# Side-chain changes in an antibody Fv directed at a limonene-1,2-epoxide hydrolase domain

The target was a limonene-1,2-epoxide hydrolase domain-containing protein from Actinomycetota: MSSPVDVVRHFCALMEQRDAEALRPLLAEGAVYQNVGMPAFTGPDAIVENMAAQFAMFPDAYAFEIVNLASDGSVVLTERLDYIQAPDGSKPAIPVMGTFVVDDEGRITRWTDYFDLNLIMKLMQGEDISALVPATA

The starting Fv, numbered sequentially along each chain, was: VH: EVQLVQSGAEVKKPGESLKISCKGSGYTFTKSAIGWVRQMPGKGLEWMGLIYPKNGDTEYSPSFQGQVTISADKSITTAYLQWSSLKASDTAMYYCARQPPGYSGAYDSWGQGTLVTVSS VL: DIVMTQTPLSSPVTLGQPASISCRSSQSLKSFLGDLILSWLQQRPGQPPRLLIYEASKRLSGVPDRFSGSGAGTDFTLKISRVEAEDVGVYYCMQGLAYPNTFGGGTKVEIK

The predicted pose of the binder on its target:
């Protein structure tokens, strides 16, 4: 039986495969995915559809690198560097704090990501954000 | 002002190679992707693929993967579309187009087009 | 691939009257930031395509305000409030959310 930490590490590692259907078994029936400041997606169908669209938009660069992780029971907190493809083709990392709740059956019931939207806005304007984020390893 | 200037019309025979060009000006070439679009005579628009000049990464439509090569030379702000062996079915108008910075997915500037005619 | 279905195929209109063009995508075009990644292009006879509308409803600078775009999720509309002679041509919707980028089949606007 996988611990909440094991479930979350596996979920994040799957992002590099860019196969949205591979995420479905790890999502609870009523799972809620939300980037704070934006509308939520509820249920595996909505979440998988959204992730498929994200993977298609960033075909060569989509990865969650866990920098630090802590847990308290069913709650898993992650500090990540999330890699995406910028409009110029470069692959910057966006610092993200992500929280997960995992049920007794090893399925994610809540996935909430926190990040600085100003960084995304700067990338959209073609700005170099490398001085504004932690160095990538 | 953003401009994309394409090389001139080409008349070729089947089996010949061809490399057409798209020179960008009026913007930072390495901050934007350049896409290629085919329009067969009397038909609609078909996305062929694009290139990110900053690092040379490409994306191809499955319909064109292995059929053409997209490349760029950022020192002269030029993108290329290339065939190793032309077919009569390659007869078409070919456009280059720029995706601006941002995630709009739009192509805001278009070249004038290069007519390629392949006949035996 | 995201399939873009465009109707009508042809839209003959009387000069000064409105035109409406519909585009439907096979899946939602909403990005992770909530924007609708749908563009409208105009191709006048003998000319390259020209961007009119991006992100479903935003007019590119220099595009007349008689052109307006709207939509939600998978259903999108381009409206020309009063068709002028210079508006004759073929209009394409295009999704830029996913590779391959894909176009609708086109709608020919012509004066009857």

All structures and binding effects described here were predicted by computation, and none was measured.

1. The first step combined VH Y52→L, N55→S and D57→K in CDR-H2. Y52 had hydrogen-bonded to target Q85 and lain against Q85, P87, D88 and G89. N55 had bonded to the target G89 backbone, and D57 had paired with target K91 near D60. In this variant, predicted binding was far weaker than in the starting design. No reliable pose emerged, but losing the ring and placing a positive charge beside target K91 were plausible causes.

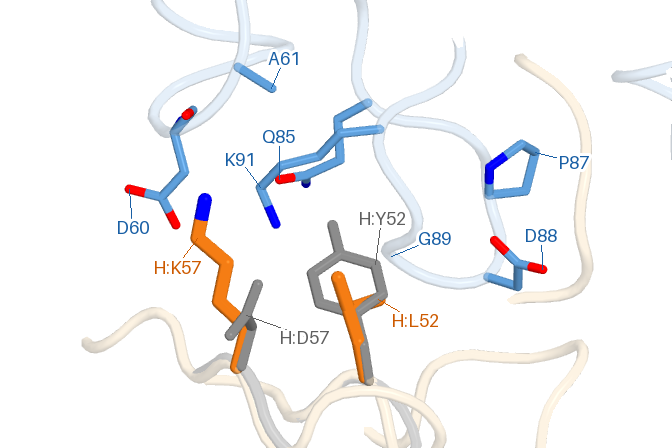
VH Y52→L and D57→K laid onto the earlier pose near target Q85, D88 and K91, with old side chains gray, new ones orange and target residues blue. Throughout, dashed lines are the polar contacts of just the one model drawn; the text counts only contacts that most of the models share.

2. VH T30→I replaced a CDR-H1 residue that grazed target D88. Carrying it, the modelled complex appeared about as stable as the running best, still the starting design. Isoleucine also only grazed D88, suggesting a peripheral position, and was not kept.

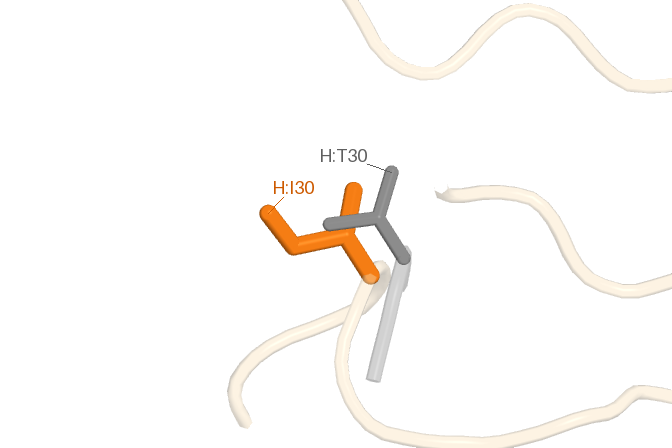
VH T30→I, with no target residue close enough to be drawn.

3. VL L33→S, L97→M and A98→G were made together. L33 in CDR-L1 had rested against target I120. In CDR-L3, L97 had brushed target A53, A56 and M57, and A98 had brushed A56. The changes seemed to hurt predicted binding and were dropped. The pose was uncertain, though serine may have removed a useful hydrophobic contact.

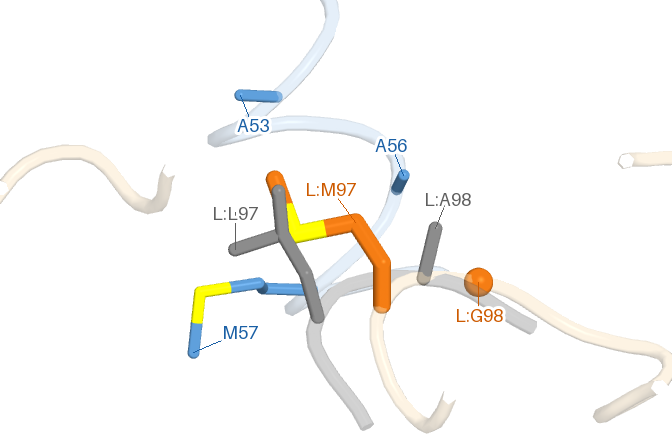
VL L97→M and A98→G beside target A53, A56 and M57.

4. VL L97→F altered only the leucine that skimmed target A53, A56 and M57. In this variant, predicted binding was stronger than in the running best, which it replaced. The phenylalanine packed against A53 and A56, probably because these small helical residues left room for a broad nonpolar ring.

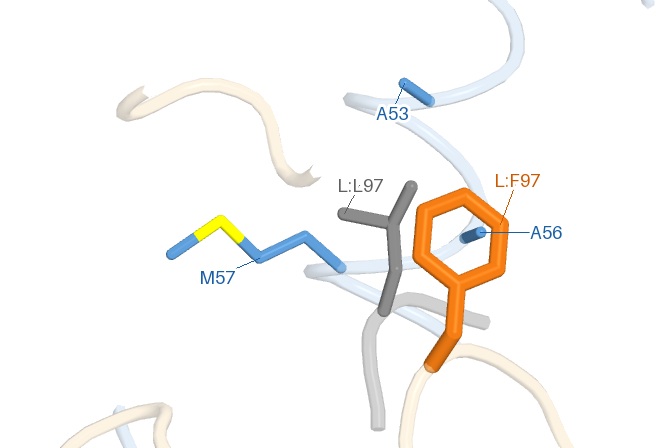
VL L97→F beside target A53, A56 and M57.

5. VH K31→T shortened a CDR-H1 side chain that lay against target G126. With threonine, the computed complex appeared about as stable as the running best, which was retained. T31 made only glancing contact with target P87 and D88, so the lysine's contact probably contributed little.

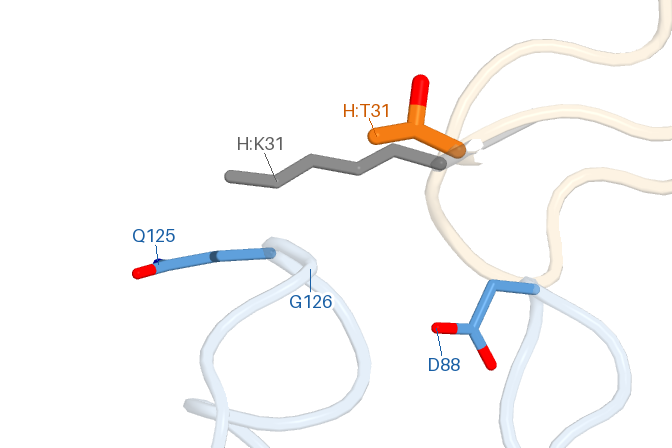
VH K31→T near target D88, Q125 and G126.

6. VH Y103→F accompanied VL F97→L and Y99→F. Y103 in CDR-H3 had contacted target M57, F58, P87 and M124 and hydrogen-bonded to the Q85 backbone. VL F97 had covered target A53 and A56, and VL Y99 target P59. The changes seemed to weaken predicted binding and were discarded. Both new phenylalanines preserved the packing, but the hydrogen bond disappeared, while VL L97 and S31 met target M57. Undoing step 4 may have explained part of the loss.

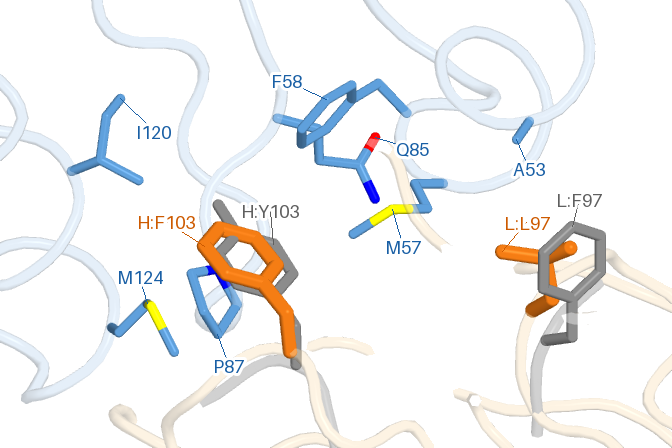
VH Y103→F and VL F97→L among target A53, M57, Q85 and M124.

7. VL L33→N replaced a leucine that now lay against target M124. In this variant, predicted binding was far weaker than in the running best, and leucine stayed. No dependable pose was obtained. Because asparagine is similar in size but polar, the position likely needed a hydrophobic side chain.

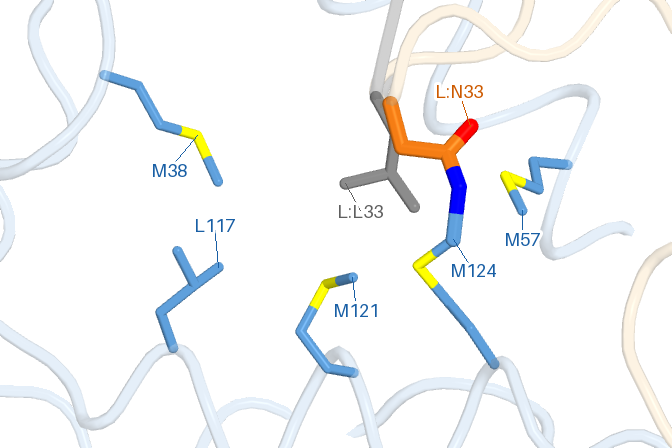
VL L33→N near target M57, L117 and M124.

8. VH A33→V and Y103→L were combined with VL F97→L. A33 had no steady target contact, Y103 held the contacts described in step 6, and F97 covered target A53 and A56. Carrying these changes, the modelled complex appeared more stable than the running best and succeeded it. VH V33 grazed target P87, VH L103 made no steady contact, and VL L97 brushed target A56 and M57. Elsewhere, VH P101 gained target P87 and G126, VH K31 lost G126, and VL L33 regained target I120. The gain may have come from this resettling of neighbors, but no single change could be credited.

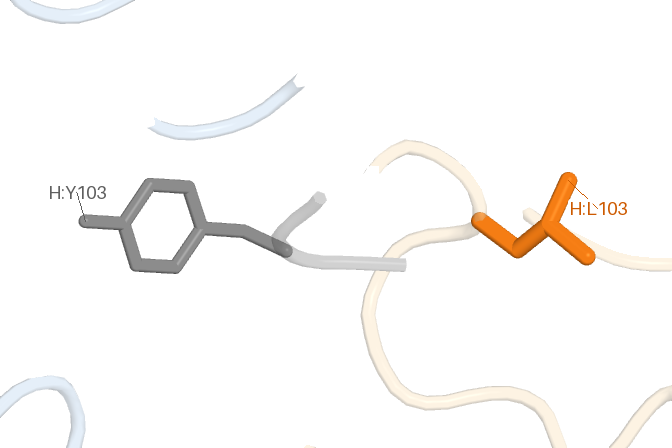
VH Y103→L, with the old binder laid onto the new pose and no target residue close enough to be drawn.

9. VH N55→W, VL L97→W and VL A98→L enlarged three side chains. N55 had hydrogen-bonded to the target G89 backbone, L97 had skimmed target A56 and M57, and A98 had skimmed A56. The changes seemed to hurt predicted binding severely and were rejected. The binder could not be placed reliably, leaving crowding and the lost hydrogen bond as possible causes.

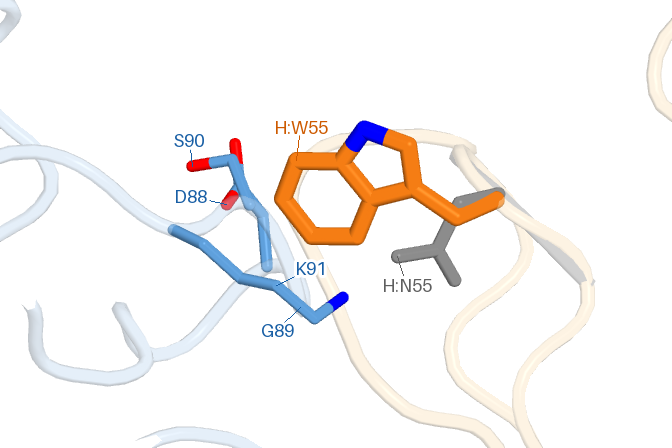
VH N55→W laid onto the earlier pose near target D88, G89, S90 and K91.

10. VH Q99→R was paired with VL L97→F. Q99 in CDR-H3 had no steady target contact, and L97 lightly touched target A56 and M57. In this variant, predicted binding was stronger than in the running best, and both changes were carried forward. F97 again packed against target A53 and A56, while R99 just reached target P87. Step 4 suggested that the ring contributed, but the arginine's share was unresolved.

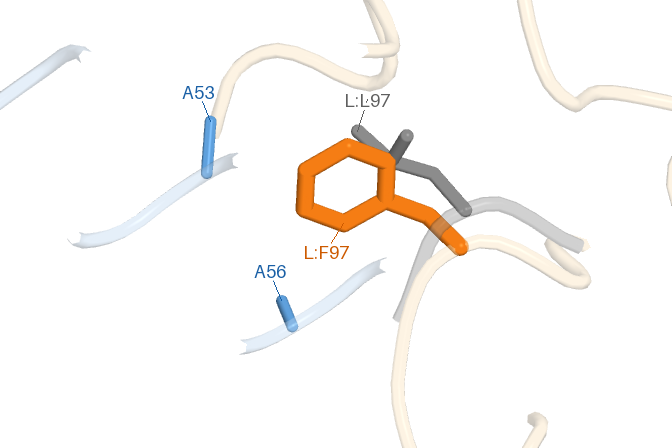
VL L97→F beside target A53 and A56.

11. VH E59→Y and P101→S were combined with VL L33→H. E59 had sat near the like-charged target D60, P101 against target P87, Q125 and G126, and L33 against target M57 and I120. Carrying these changes, the modelled complex appeared far less stable than the running best, which stood. No trustworthy pose resulted. Two polar replacements at packing positions may have outweighed any relief of charge repulsion.

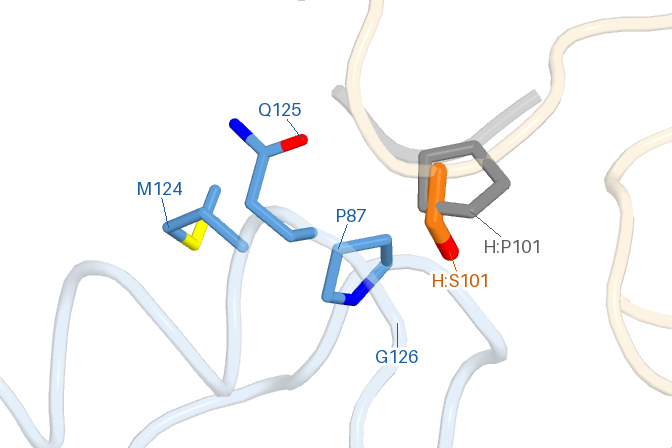
VH P101→S near target P87, M124, Q125 and G126.

12. VL F32→H exchanged a CDR-L1 ring that contacted target M38, Q54, M57 and F115. The change seemed to hurt predicted binding and was not adopted. Histidine met target Q54, M57 and F58, while VL L33 lost target M57 and I120 and VH Y52 lost its packing against target Q85. The smaller, more polar ring probably suited this largely hydrophobic patch less well.

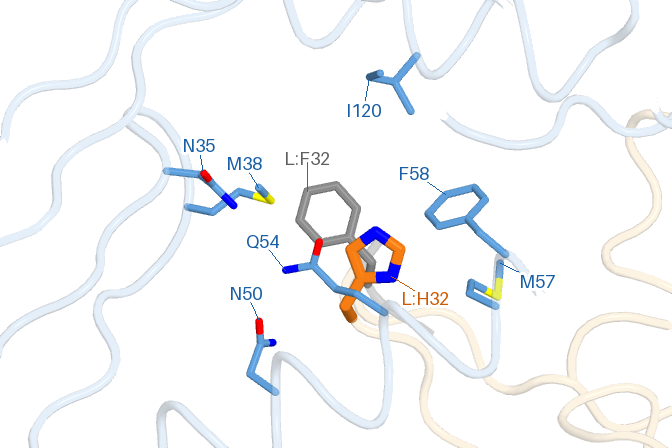
VL F32→H among target M38, Q54, M57 and F58.

13. VL F32→L put an aliphatic side chain in place of the same ring and its contacts. In this variant, predicted binding was weaker than in the running best, so phenylalanine remained. Leucine packed only against target Q54, VL L33 lost target M57, and VL F97 lost target A56. Hydrophobicity without the ring's reach was apparently insufficient.

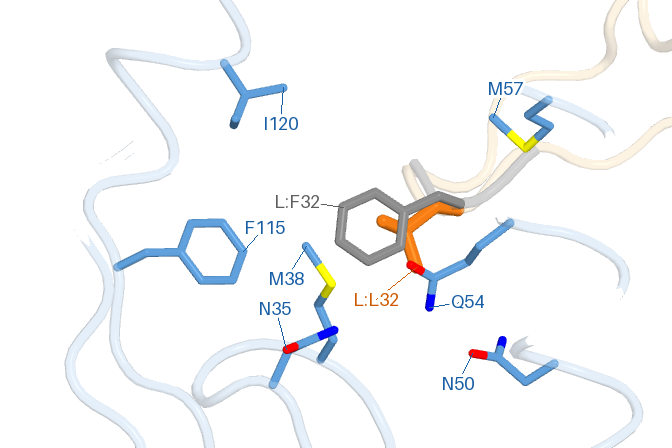
VL F32→L among target M38, Q54, M57 and F115.

14. VH K31→L and P101→I accompanied VL Y99→W. K31 had brushed target D88 and G126, P101 had rested on target P87, Q125 and G126, and Y99 on target P59. With these changes, the computed complex appeared far less stable than the running best, and they were set aside. Without a reliable pose, contacts could not explain the result, although proline may have helped shape CDR-H3.

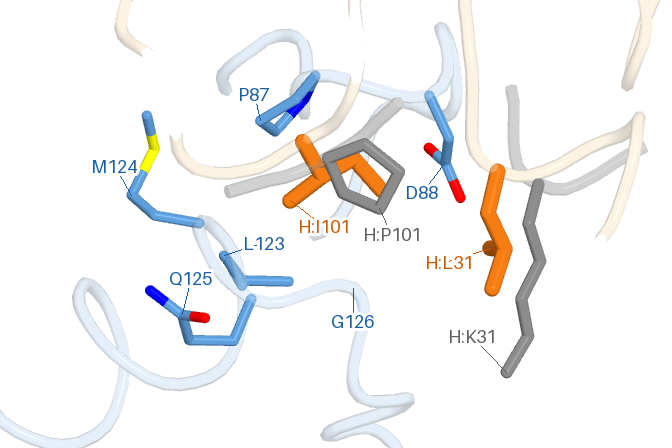
VH P101→I and K31→L near target P87, D88, Q125 and G126.

15. VH G102→S was paired with VL F32→L. G102 had formed a backbone-to-backbone hydrogen bond with target M124, and F32 had contacted target M38, Q54, M57 and F115. The pair seemed to hurt predicted binding greatly and was dropped. The pose was unresolved. Because the loss exceeded that in step 13, serine probably added a penalty, perhaps by disturbing a backbone shape that glycine allowed.

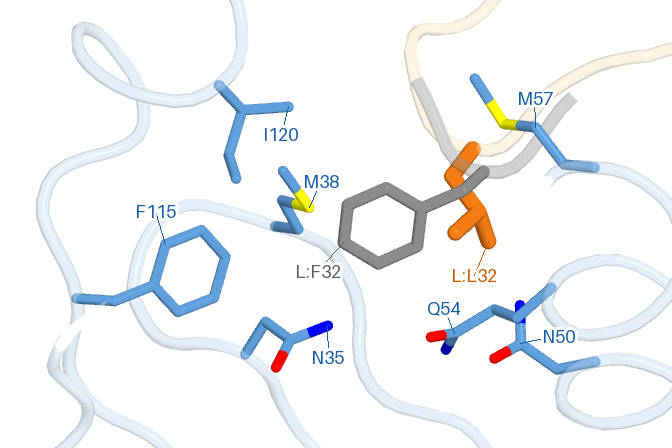
VL F32→L near target M38, Q54, M57 and F115.

16. VH Y52→N and VL Y99→I replaced two tyrosines. Y52 had hydrogen-bonded to target Q85 and lain against Q85, D88 and G89, while Y99 had covered target P59. In this variant, predicted binding was far weaker than in the running best, which was kept. No credible pose emerged. Lost aromatic packing was a likely cause, though the two changes were not separated.

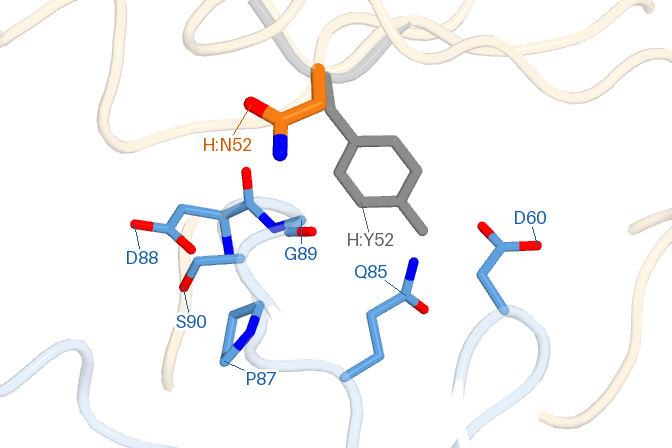
VH Y52→N laid onto the earlier pose near target Q85, P87, D88 and G89.

The best design overall came from step 10 and carried VH A33→V, Q99→R and Y103→L with VL L97→F. Its predicted binding was far better than that of the starting design, and its interface was modelled with moderate confidence.

Its sequence was: VH: EVQLVQSGAEVKKPGESLKISCKGSGYTFTKSVIGWVRQMPGKGLEWMGLIYPKNGDTEYSPSFQGQVTISADKSITTAYLQWSSLKASDTAMYYCARRPPGLSGAYDSWGQGTLVTVSS VL: DIVMTQTPLSSPVTLGQPASISCRSSQSLKSFLGDLILSWLQQRPGQPPRLLIYEASKRLSGVPDRFSGSGAGTDFTLKISRVEAEDVGVYYCMQGFAYPNTFGGGTKVEIK

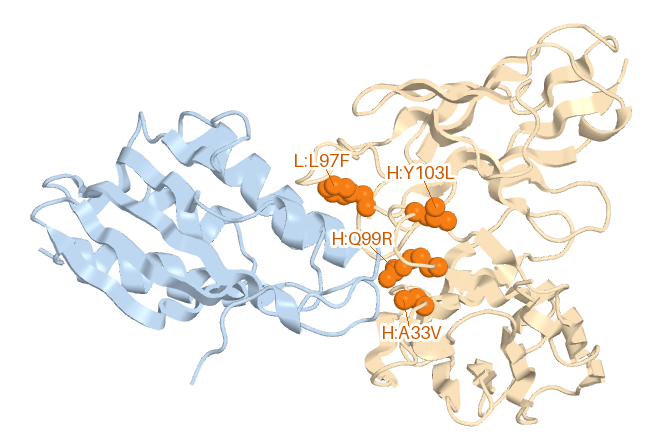
The final complex, with the target pale blue, the binder pale orange and side chains that differ from the start as orange spheres.

The predictions favored nonpolar VL side chains against the target's helices and nearby loops: phenylalanine at VL 32 against target M38, Q54, M57 and F115, leucine at VL 33 against target M57 and I120, and phenylalanine at VL 97 over target A53 and A56. Single changes supported all three.

The other preferences rested on modelled contacts and combined changes. Along target Q85 to K91, the predictions favored a hydrogen-bonding aromatic at VH Y52, a small amide at VH N55, and salt bridges from VH K54 to target D88 and VH D57 to target K91. They also favored keeping VH P101 and G102 against target M124 to G126, and VL Y99 against target P59. VH V33, R99 and L103 arrived in favorable combinations but made little or no direct contact.

The predictions disfavored polar residues at VL 33 and smaller side chains at VL 32, along with combinations that removed the VH Y52 ring, replaced VH P101 or G102, or added bulk at VH 55, VL 97 and VL 98 together.